Interviewer: The target is an acyl carrier protein from Verrucomicrobiota: MTNLLVTYDELRSLLVECCMLRIPIESIGEETPFFGPDGIGLDSIDALQLTAELERRYGVTIREPEEARKALENLSTLRAWLLAQQSLEGK

The starting nanobody, numbered sequentially rather than by an antibody scheme, is: QVQLQESGGGLVQAGGSLRLSCAASGRTSSLGFSGWFRQAPGKEREFVAAVFNRGKYTYNADSVKGRFTISRDNAKNTVSLQMNSLKPEDTAVYYCAAIPPGPVKRPGTDYWGQGTQVTVSS

In silico complex, binder last:
């Protein structure tokens, strides 16, 4: 049973550690895009690493590439997706 | 190959305002992150505000939210920090930084300015 509240700071730490980002974890805004030139600049390999780490830490699985694209847009979308997964599993 | 120069620091009374500027020169086309950090005497350097690529996305540390506004002028390669409602706790040396986007596995170098002193008196 995973019922911990997922915080933005926890997700910032996961992102920086998992992808070994140069920028400080405090600099990542909730709406800052993970991908593309307007944001952090992650690529598809980073996305695979993130999905593996999410499974390891939260016991969740992203089942389809399109689900990954939507969940991994920014911290806000990732947190919302994780909370939705925890609600399904925790009930 | 990138040089950053801060300006706009100084002495101001509590409640006042300052505007810091950071001018970038050299090969600036690959910069994705620009931001401001500060360091008070005896403390670790802390994040203040960031603007990602072309000024579209910004983020401020909680301690300065609602008071500081970061912006970027891409034509001038200048990043500015408008600091309003200043408090004595904001006293620090302020540094601008340009950090290549993406993970450390990608090539790139962080660039830092030499800092500008901001002093807020009560």
């Amino acid at each position: 049973m995973t019922n911990l509240l997922v915080t933005y700071d926890e997700l910032r730490s996961l992102l920086v550690e998992c992808c070994m980002l140069r920028i400080p974890i405090e600099s990542i805004g909730e709406e800052t895009p993970f991908f593309g030139p307007d944001g952090i600049g992650l690529d598809s390999i980073d996305a695979l690493q993130l999905t593996a780490e999410l499974e390891r830490r939260y016991g969740v699985t992203i089942r389809e590439p399109e689900e990954a694209r939507k969940a991994l847009e920014n911290l806000s979308t990732l947190r919302a997706w994780l909370l939705a997964q925890q609600s399904l599993e925790g009930k | 190959q990138v040089q950053l120069q801060e300006s706009g620091g100084g002495l101001v009374q509590a409640g006042g305002s300052l505007r810091l500027s950071c001018a970038a020169s050299g090969r600036t086309s690959s910069l994705g992150f620009s931001g401001w950090f500060r360091q008070a005497p005896g403390k670790e350097r802390e994040f203040v505000a960031a603007v990602f690529n072309r000024g579209k996305y910004t983020y401020n540390a909680d301690s300065v939210k609602g008071r500081f506004t970061i912006s970027r002028d891409n034509a001038k390669n200048t990043v500015s920090l408008q600091m309003n409602s200043l408090k004595p706790e904001d006293t620090a040396v302020y540094y601008c930084a340009a950090i290549p986007p993406g993970p450390v596995k990608r090539p790139g170098t962080d660039y830092w300015g030499q800092g500008t002193q901001v002093t807020v008196s009560s």

Designer: All structures and binding outcomes here are computed, not measured.

Interviewer: If the nanobody gets F52M, does predicted binding suffer?

Designer: Yes, it suffers. Phe52 in CDR2 rests against the target's Ile23, Thr32 and Gly39, while the methionine variant has no reliable docking position. A flexible chain probably fills this spot less well than a flat ring.

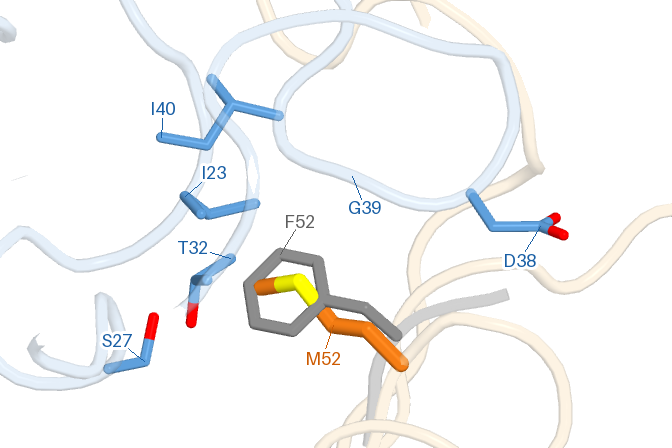
F52M near target Ile23, Thr32 and Gly39, with the old side chain gray, the new one orange and target residues blue. These views use one predicted model apiece and draw its polar contacts as dashes; a bond that most other predictions lack is treated as absent in the text.

Interviewer: Do P100T, P103R and R106Y together favour binding or disfavour it?

Designer: They are predicted to disfavour it. In CDR3, Pro100 meets target Arg22, Pro103 meets Cys19, Leu21 and Leu42, and Arg106 forms salt bridges with Asp43 and Asp46. The variant cannot be placed with confidence, and no single substitution can be blamed.

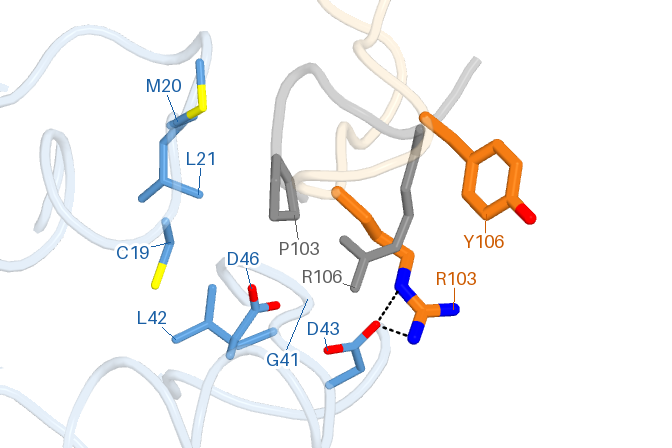
P103R and R106Y beside target Cys19, Leu21, Leu42, Asp43 and Asp46.

Interviewer: Should I expect G102E to leave binding intact, or change it?

Designer: Expect a change for the worse. Gly102 in CDR3 makes a backbone-to-backbone hydrogen bond with target Ile40, and glutamate leaves the binding mode uncertain. So close an approach may leave little room for a charged side chain.

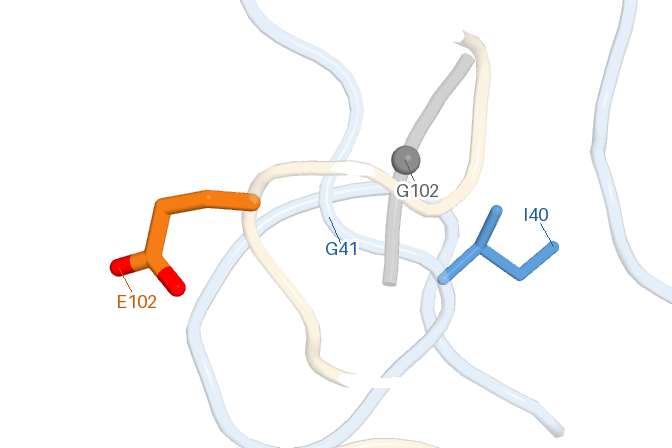
G102E laid onto the earlier pose, near target Ile40 and Gly41.

Interviewer: Give a verdict on Y59Q: tighter, looser, or the same binding?

Designer: Much tighter, in the prediction. Tyr59 in CDR2 hydrogen-bonds to target Arg12 and lies along Glu26 through Gly29. Glutamine keeps only Ser27, Ile28 and Gly29, but the binder's Phe47 reaches Pro24, Tyr57 reaches Glu31, and Arg54 pairs with Asp38 as Lys56 loses its packing there. Removing the ring may let the nanobody settle better. Y59Q enters the parent sequence.

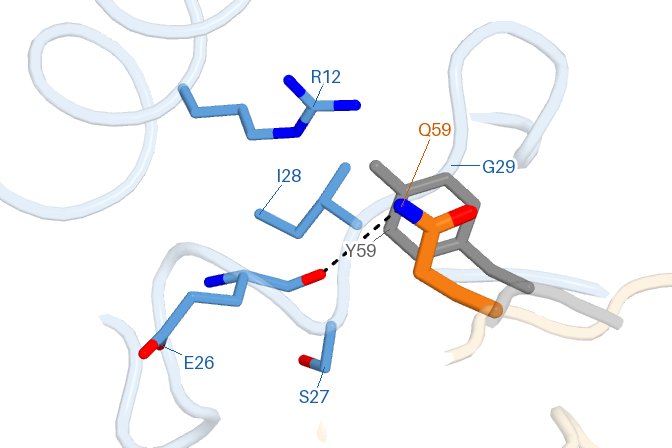
Y59Q beside target Arg12 and Glu26 through Gly29.

Interviewer: Is F52L neutral as far as binding goes?

Designer: No, it is predicted to be very detrimental. Phe52 now touches target Ser27 as well as Ile23, Thr32 and Gly39, and leucine yields no dependable complex. Hydrophobicity alone seems insufficient here.

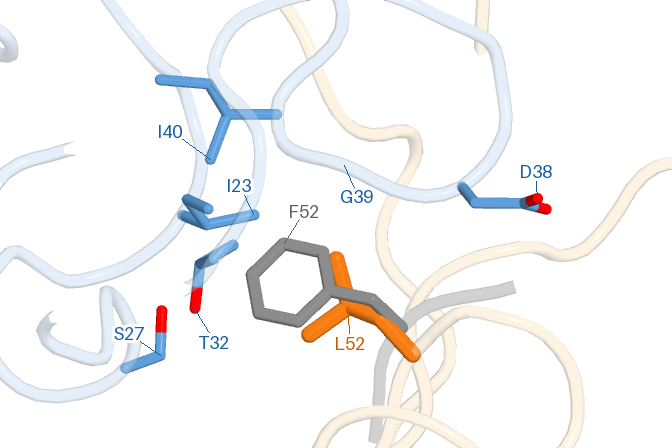
F52L among target Ile23, Ser27, Thr32 and Gly39.

Interviewer: With F52D, R54N and G102A, would binding suffer?

Designer: Yes, predicted binding suffers badly. These remove the ring at 52 and Arg54's salt bridge to target Asp38, and add a methyl group where Gly102 meets Ile40. No clear docking emerges, and their effects cannot be separated.

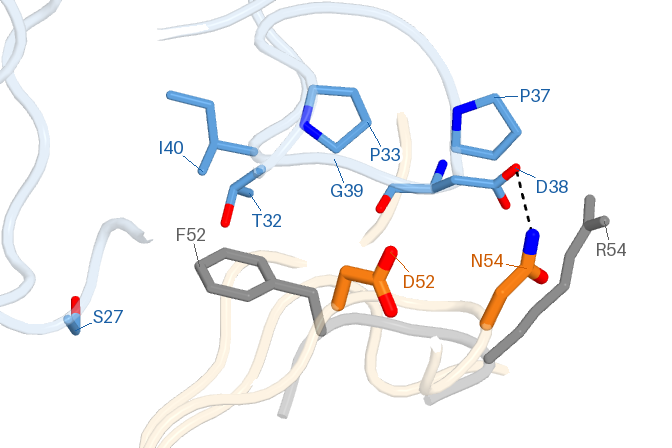
F52D and R54N near target Ser27, Thr32, Asp38 and Gly39.

Interviewer: Does T109P favour binding or disfavour it?

Designer: The prediction disfavours it. Either residue at this CDR3 position only grazes target Arg22. However, the binder's Gly102 loses its bond to Ile40, and Pro103 leaves Cys19 and Leu21. Proline's constrained backbone may reshape the loop.

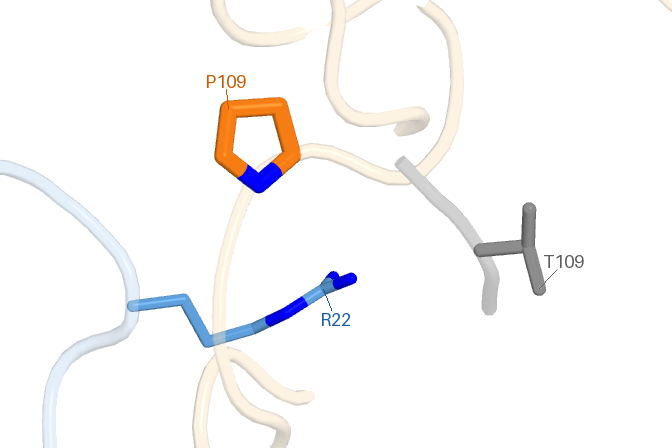
T109P near target Arg22, with the old binder laid onto the new pose.

Interviewer: Should I expect G32R, F52Y and N53G to change binding?

Designer: Expect a change for the better. Arg32 in CDR1 bonds to the backbone of target Gly36, where glycine had no lasting contact. Tyr52 keeps the ring's contacts and adds hydrogen bonds to Ser27. Gly53 gives up asparagine's bond to Pro37 and most contact with Pro37 and Asp38. The binder also loses Arg54's salt bridge, Gly102's bond to Ile40 and Pro103's contact with Cys19. Credit belongs to the set, and all three join the parent sequence.

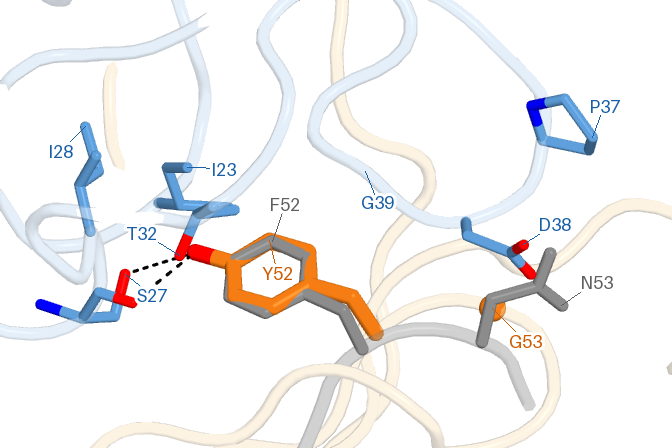
F52Y and N53G near target Ile23, Ser27, Pro37 and Asp38.

Interviewer: Your verdict on G53K, V104D and P107Y?

Designer: Looser, as modelled. The old residues touch lightly: Gly53 at target Pro37 and Asp38, Val104 at Met20 through Arg22, and Pro107 at Arg22. Lys53 just brushes Pro37, Asp104 brushes Arg22, and Tyr107 finds no stable partner. The binder's Arg54 regains Asp38, but Tyr52 loses its packing against Ile23 and Ser27. That loss may matter, though its cause is unresolved.

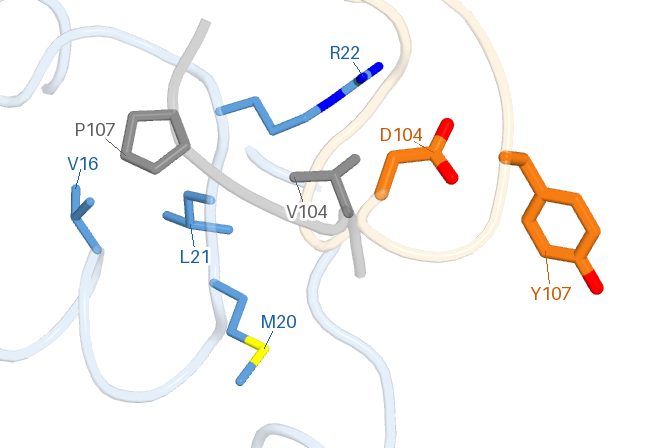
V104D and P107Y near target Met20, Leu21 and Arg22.

Interviewer: Is Q59G neutral?

Designer: Yes, it is predicted to be about neutral. Glutamine's packing along target Ser27 through Gly29 gives way to faint contact with Glu26 and Ser27. The binder's Asp62 gains a backbone-mediated bond to Glu26, although their charges match. This suggests that the earlier gain owes more to removing tyrosine than to adding glutamine. The parent sequence keeps Gln59.

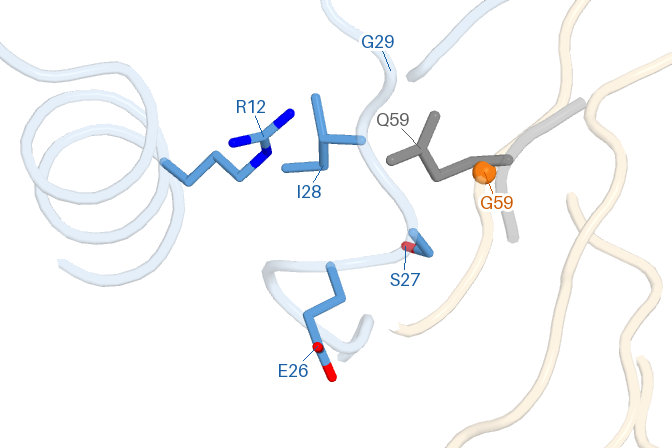
Q59G beside target Glu26 through Gly29.

Interviewer: If K105R is made, does binding suffer?

Designer: No, predicted binding actually improves. In the parent sequence, Lys105 in CDR3 only skims target Met20 and Arg22. Arginine forms salt bridges with Asp43 and Asp46 and leans against Ile45, perhaps because its broad guanidinium group can span both carboxylates. The binder's Pro101 gains Ile23 and Pro103 gains Leu21, though Asp110's bridge to Arg22 and one Tyr52 bond to Ser27 go. K105R is carried forward.

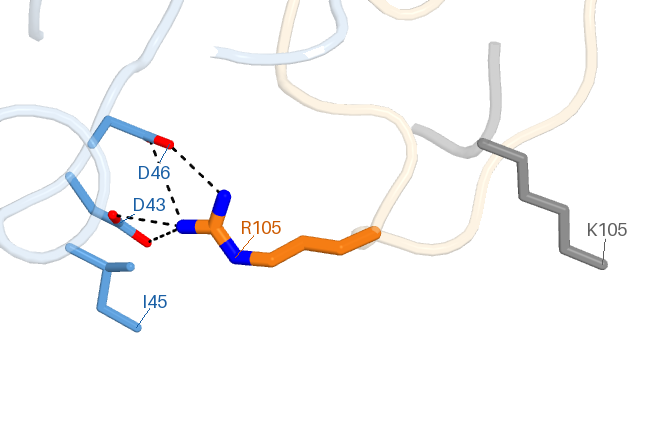
K105R near target Asp43, Ile45 and Asp46, with the old binder laid onto the new pose.

Interviewer: Do Q59Y, P100T and R106S favour binding or disfavour it?

Designer: They strongly disfavour it, by prediction. Tyr59 trades glutamine's bond to the backbone of target Glu26 for one to Arg12, while the binder's Phe47 loses Pro24 and Tyr57 loses Glu31. Thr100 drops proline's light contact with Arg22 and Ile23, and Ser106 loses arginine's bonds to Arg22, Gly41 and Asp43. The returning tyrosine is a plausible contributor, but this step does not isolate it.

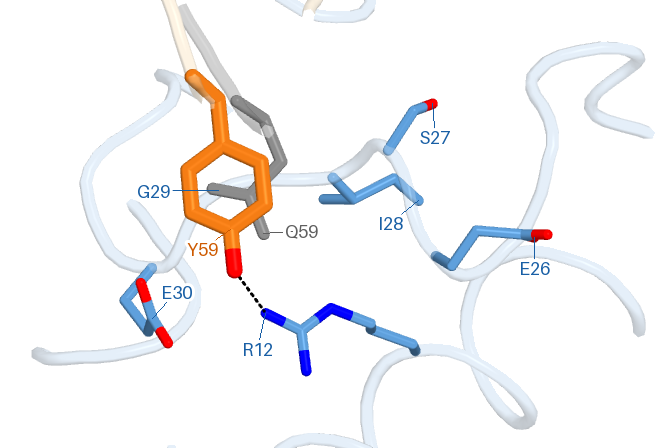
Q59Y beside target Arg12 and Glu26 through Glu30.

Interviewer: Should I expect R54M to leave binding intact?

Designer: Yes, expect it to stay about intact. This CDR2 residue now bonds to target Asp38 through its own backbone, which methionine does equally well. The charge seems dispensable, but the parent sequence keeps arginine.

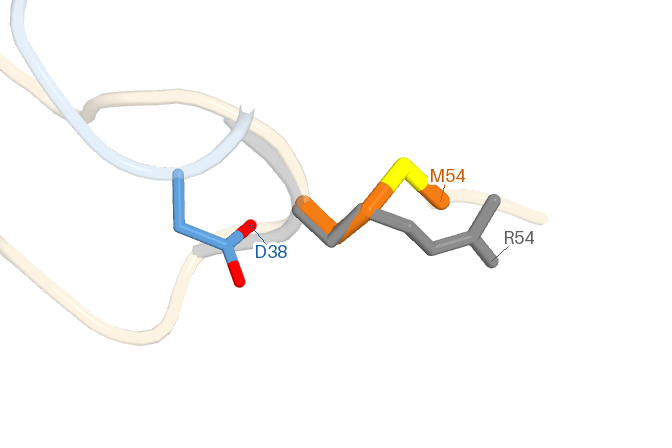
R54M beside target Asp38.

Interviewer: And P103V: tighter, looser, or the same?

Designer: Looser, in the model. Pro103 nestles against target Leu21 and Leu42, whereas valine only brushes Arg22, and the neighbouring Val104 loses its backbone bond to Arg22. New contacts from the binder's Tyr52 and Asp110 apparently fail to compensate. Proline probably supplies loop shape as well as a nonpolar surface.

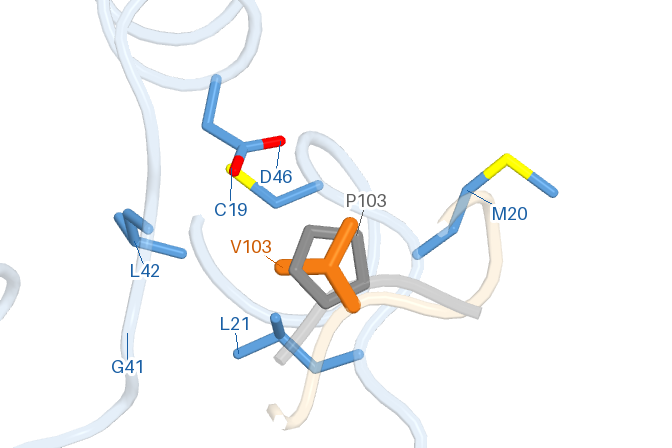
P103V near target Leu21 and Leu42.

Interviewer: Is R106L a neutral change?

Designer: Yes, roughly neutral in the prediction. Leucine loses the bonds to target Gly41 and Asp43 but keeps the backbone bond to Arg22. The binder's Arg105 may already serve the acidic patch well enough. Arg106 stays in the parent sequence.

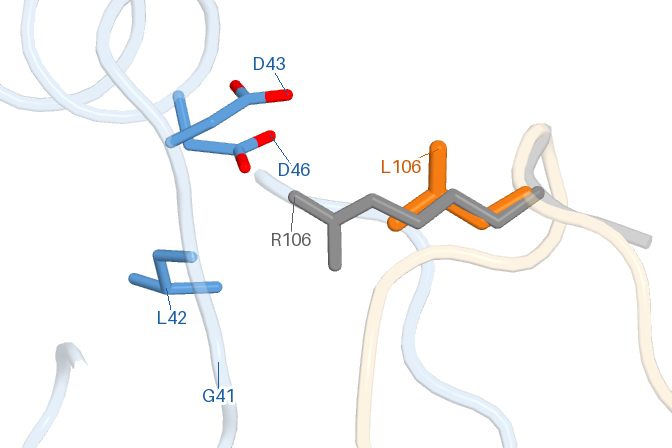
R106L near target Gly41, Asp43 and Asp46.

Interviewer: Would binding suffer with G53D?

Designer: Yes, it is predicted to suffer greatly. Gly53 sits lightly against target Pro37 and Asp38. Aspartate puts a negative charge beside Asp38, and the binder's Arg54 loses its backbone bond there, although Arg32 gains contact with Pro37. Charge repulsion is the likely explanation.

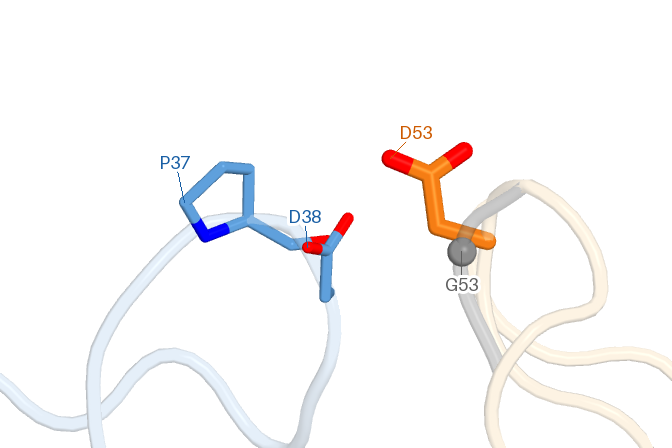
G53D beside target Pro37 and Asp38.

Interviewer: Does I99T favour binding or disfavour it?

Designer: It disfavours predicted binding. Ile99 in CDR3 contacts target Arg22 and Ile23, while threonine reaches only Arg22. The binder's Tyr52 regains a bond to Ser27, but Pro101 loses Ile23 and Ile40, and Pro103 loses Leu21. A smaller, more polar residue seems to loosen this nonpolar cluster.

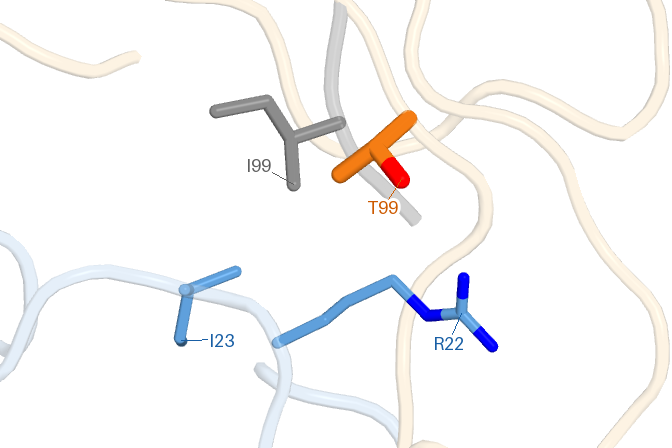
I99T beside target Arg22 and Ile23.

Interviewer: Which design comes out best overall?

Designer: The one carrying G32R, F52Y, N53G, Y59Q and K105R, with a confidently modelled interface and far better predicted binding than the start: QVQLQESGGGLVQAGGSLRLSCAASGRTSSLRFSGWFRQAPGKEREFVAAVYGRGKYTQNADSVKGRFTISRDNAKNTVSLQMNSLKPEDTAVYYCAAIPPGPVRRPGTDYWGQGTQVTVSS

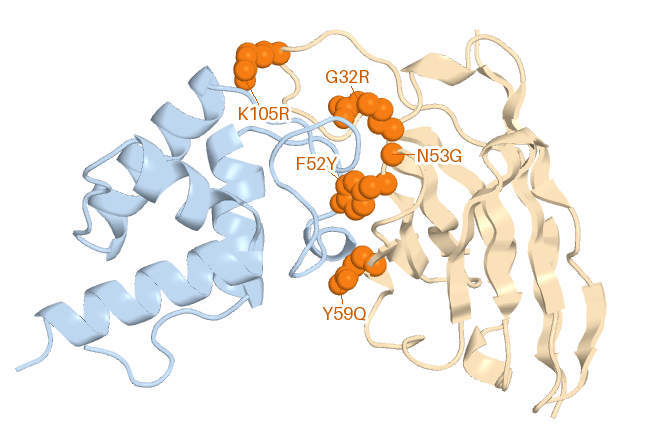
The final complex, with the target pale blue, the binder pale orange and side chains that differ from the start as orange spheres.

Interviewer: So what does this target want from a binder?

Designer: The predictions favour an aromatic ring at binder position 52, against target Ile23, Ser27, Thr32 and Gly39. Nearby, the binder's Phe33, Phe37, Phe47 and Tyr57 also supply aromatic contacts, though none is varied here. Position 59 does better with glutamine or glycine than with tyrosine.

In CDR3, they favour Ile99 and Pro103 against the target's nonpolar residues, glycine at 102 beside Ile40, and arginine at 105 facing Asp43 and Asp46. Backbone bonds from 104, 106 and 108 hold target Arg22, while the arginine side chains at 54 and 106 each appear replaceable.

They argue against methionine or leucine at 52, acidic residues at 53 or 102, and substitutions that seem to disturb CDR3's fit, such as threonine at 99, valine at 103 or proline at 109.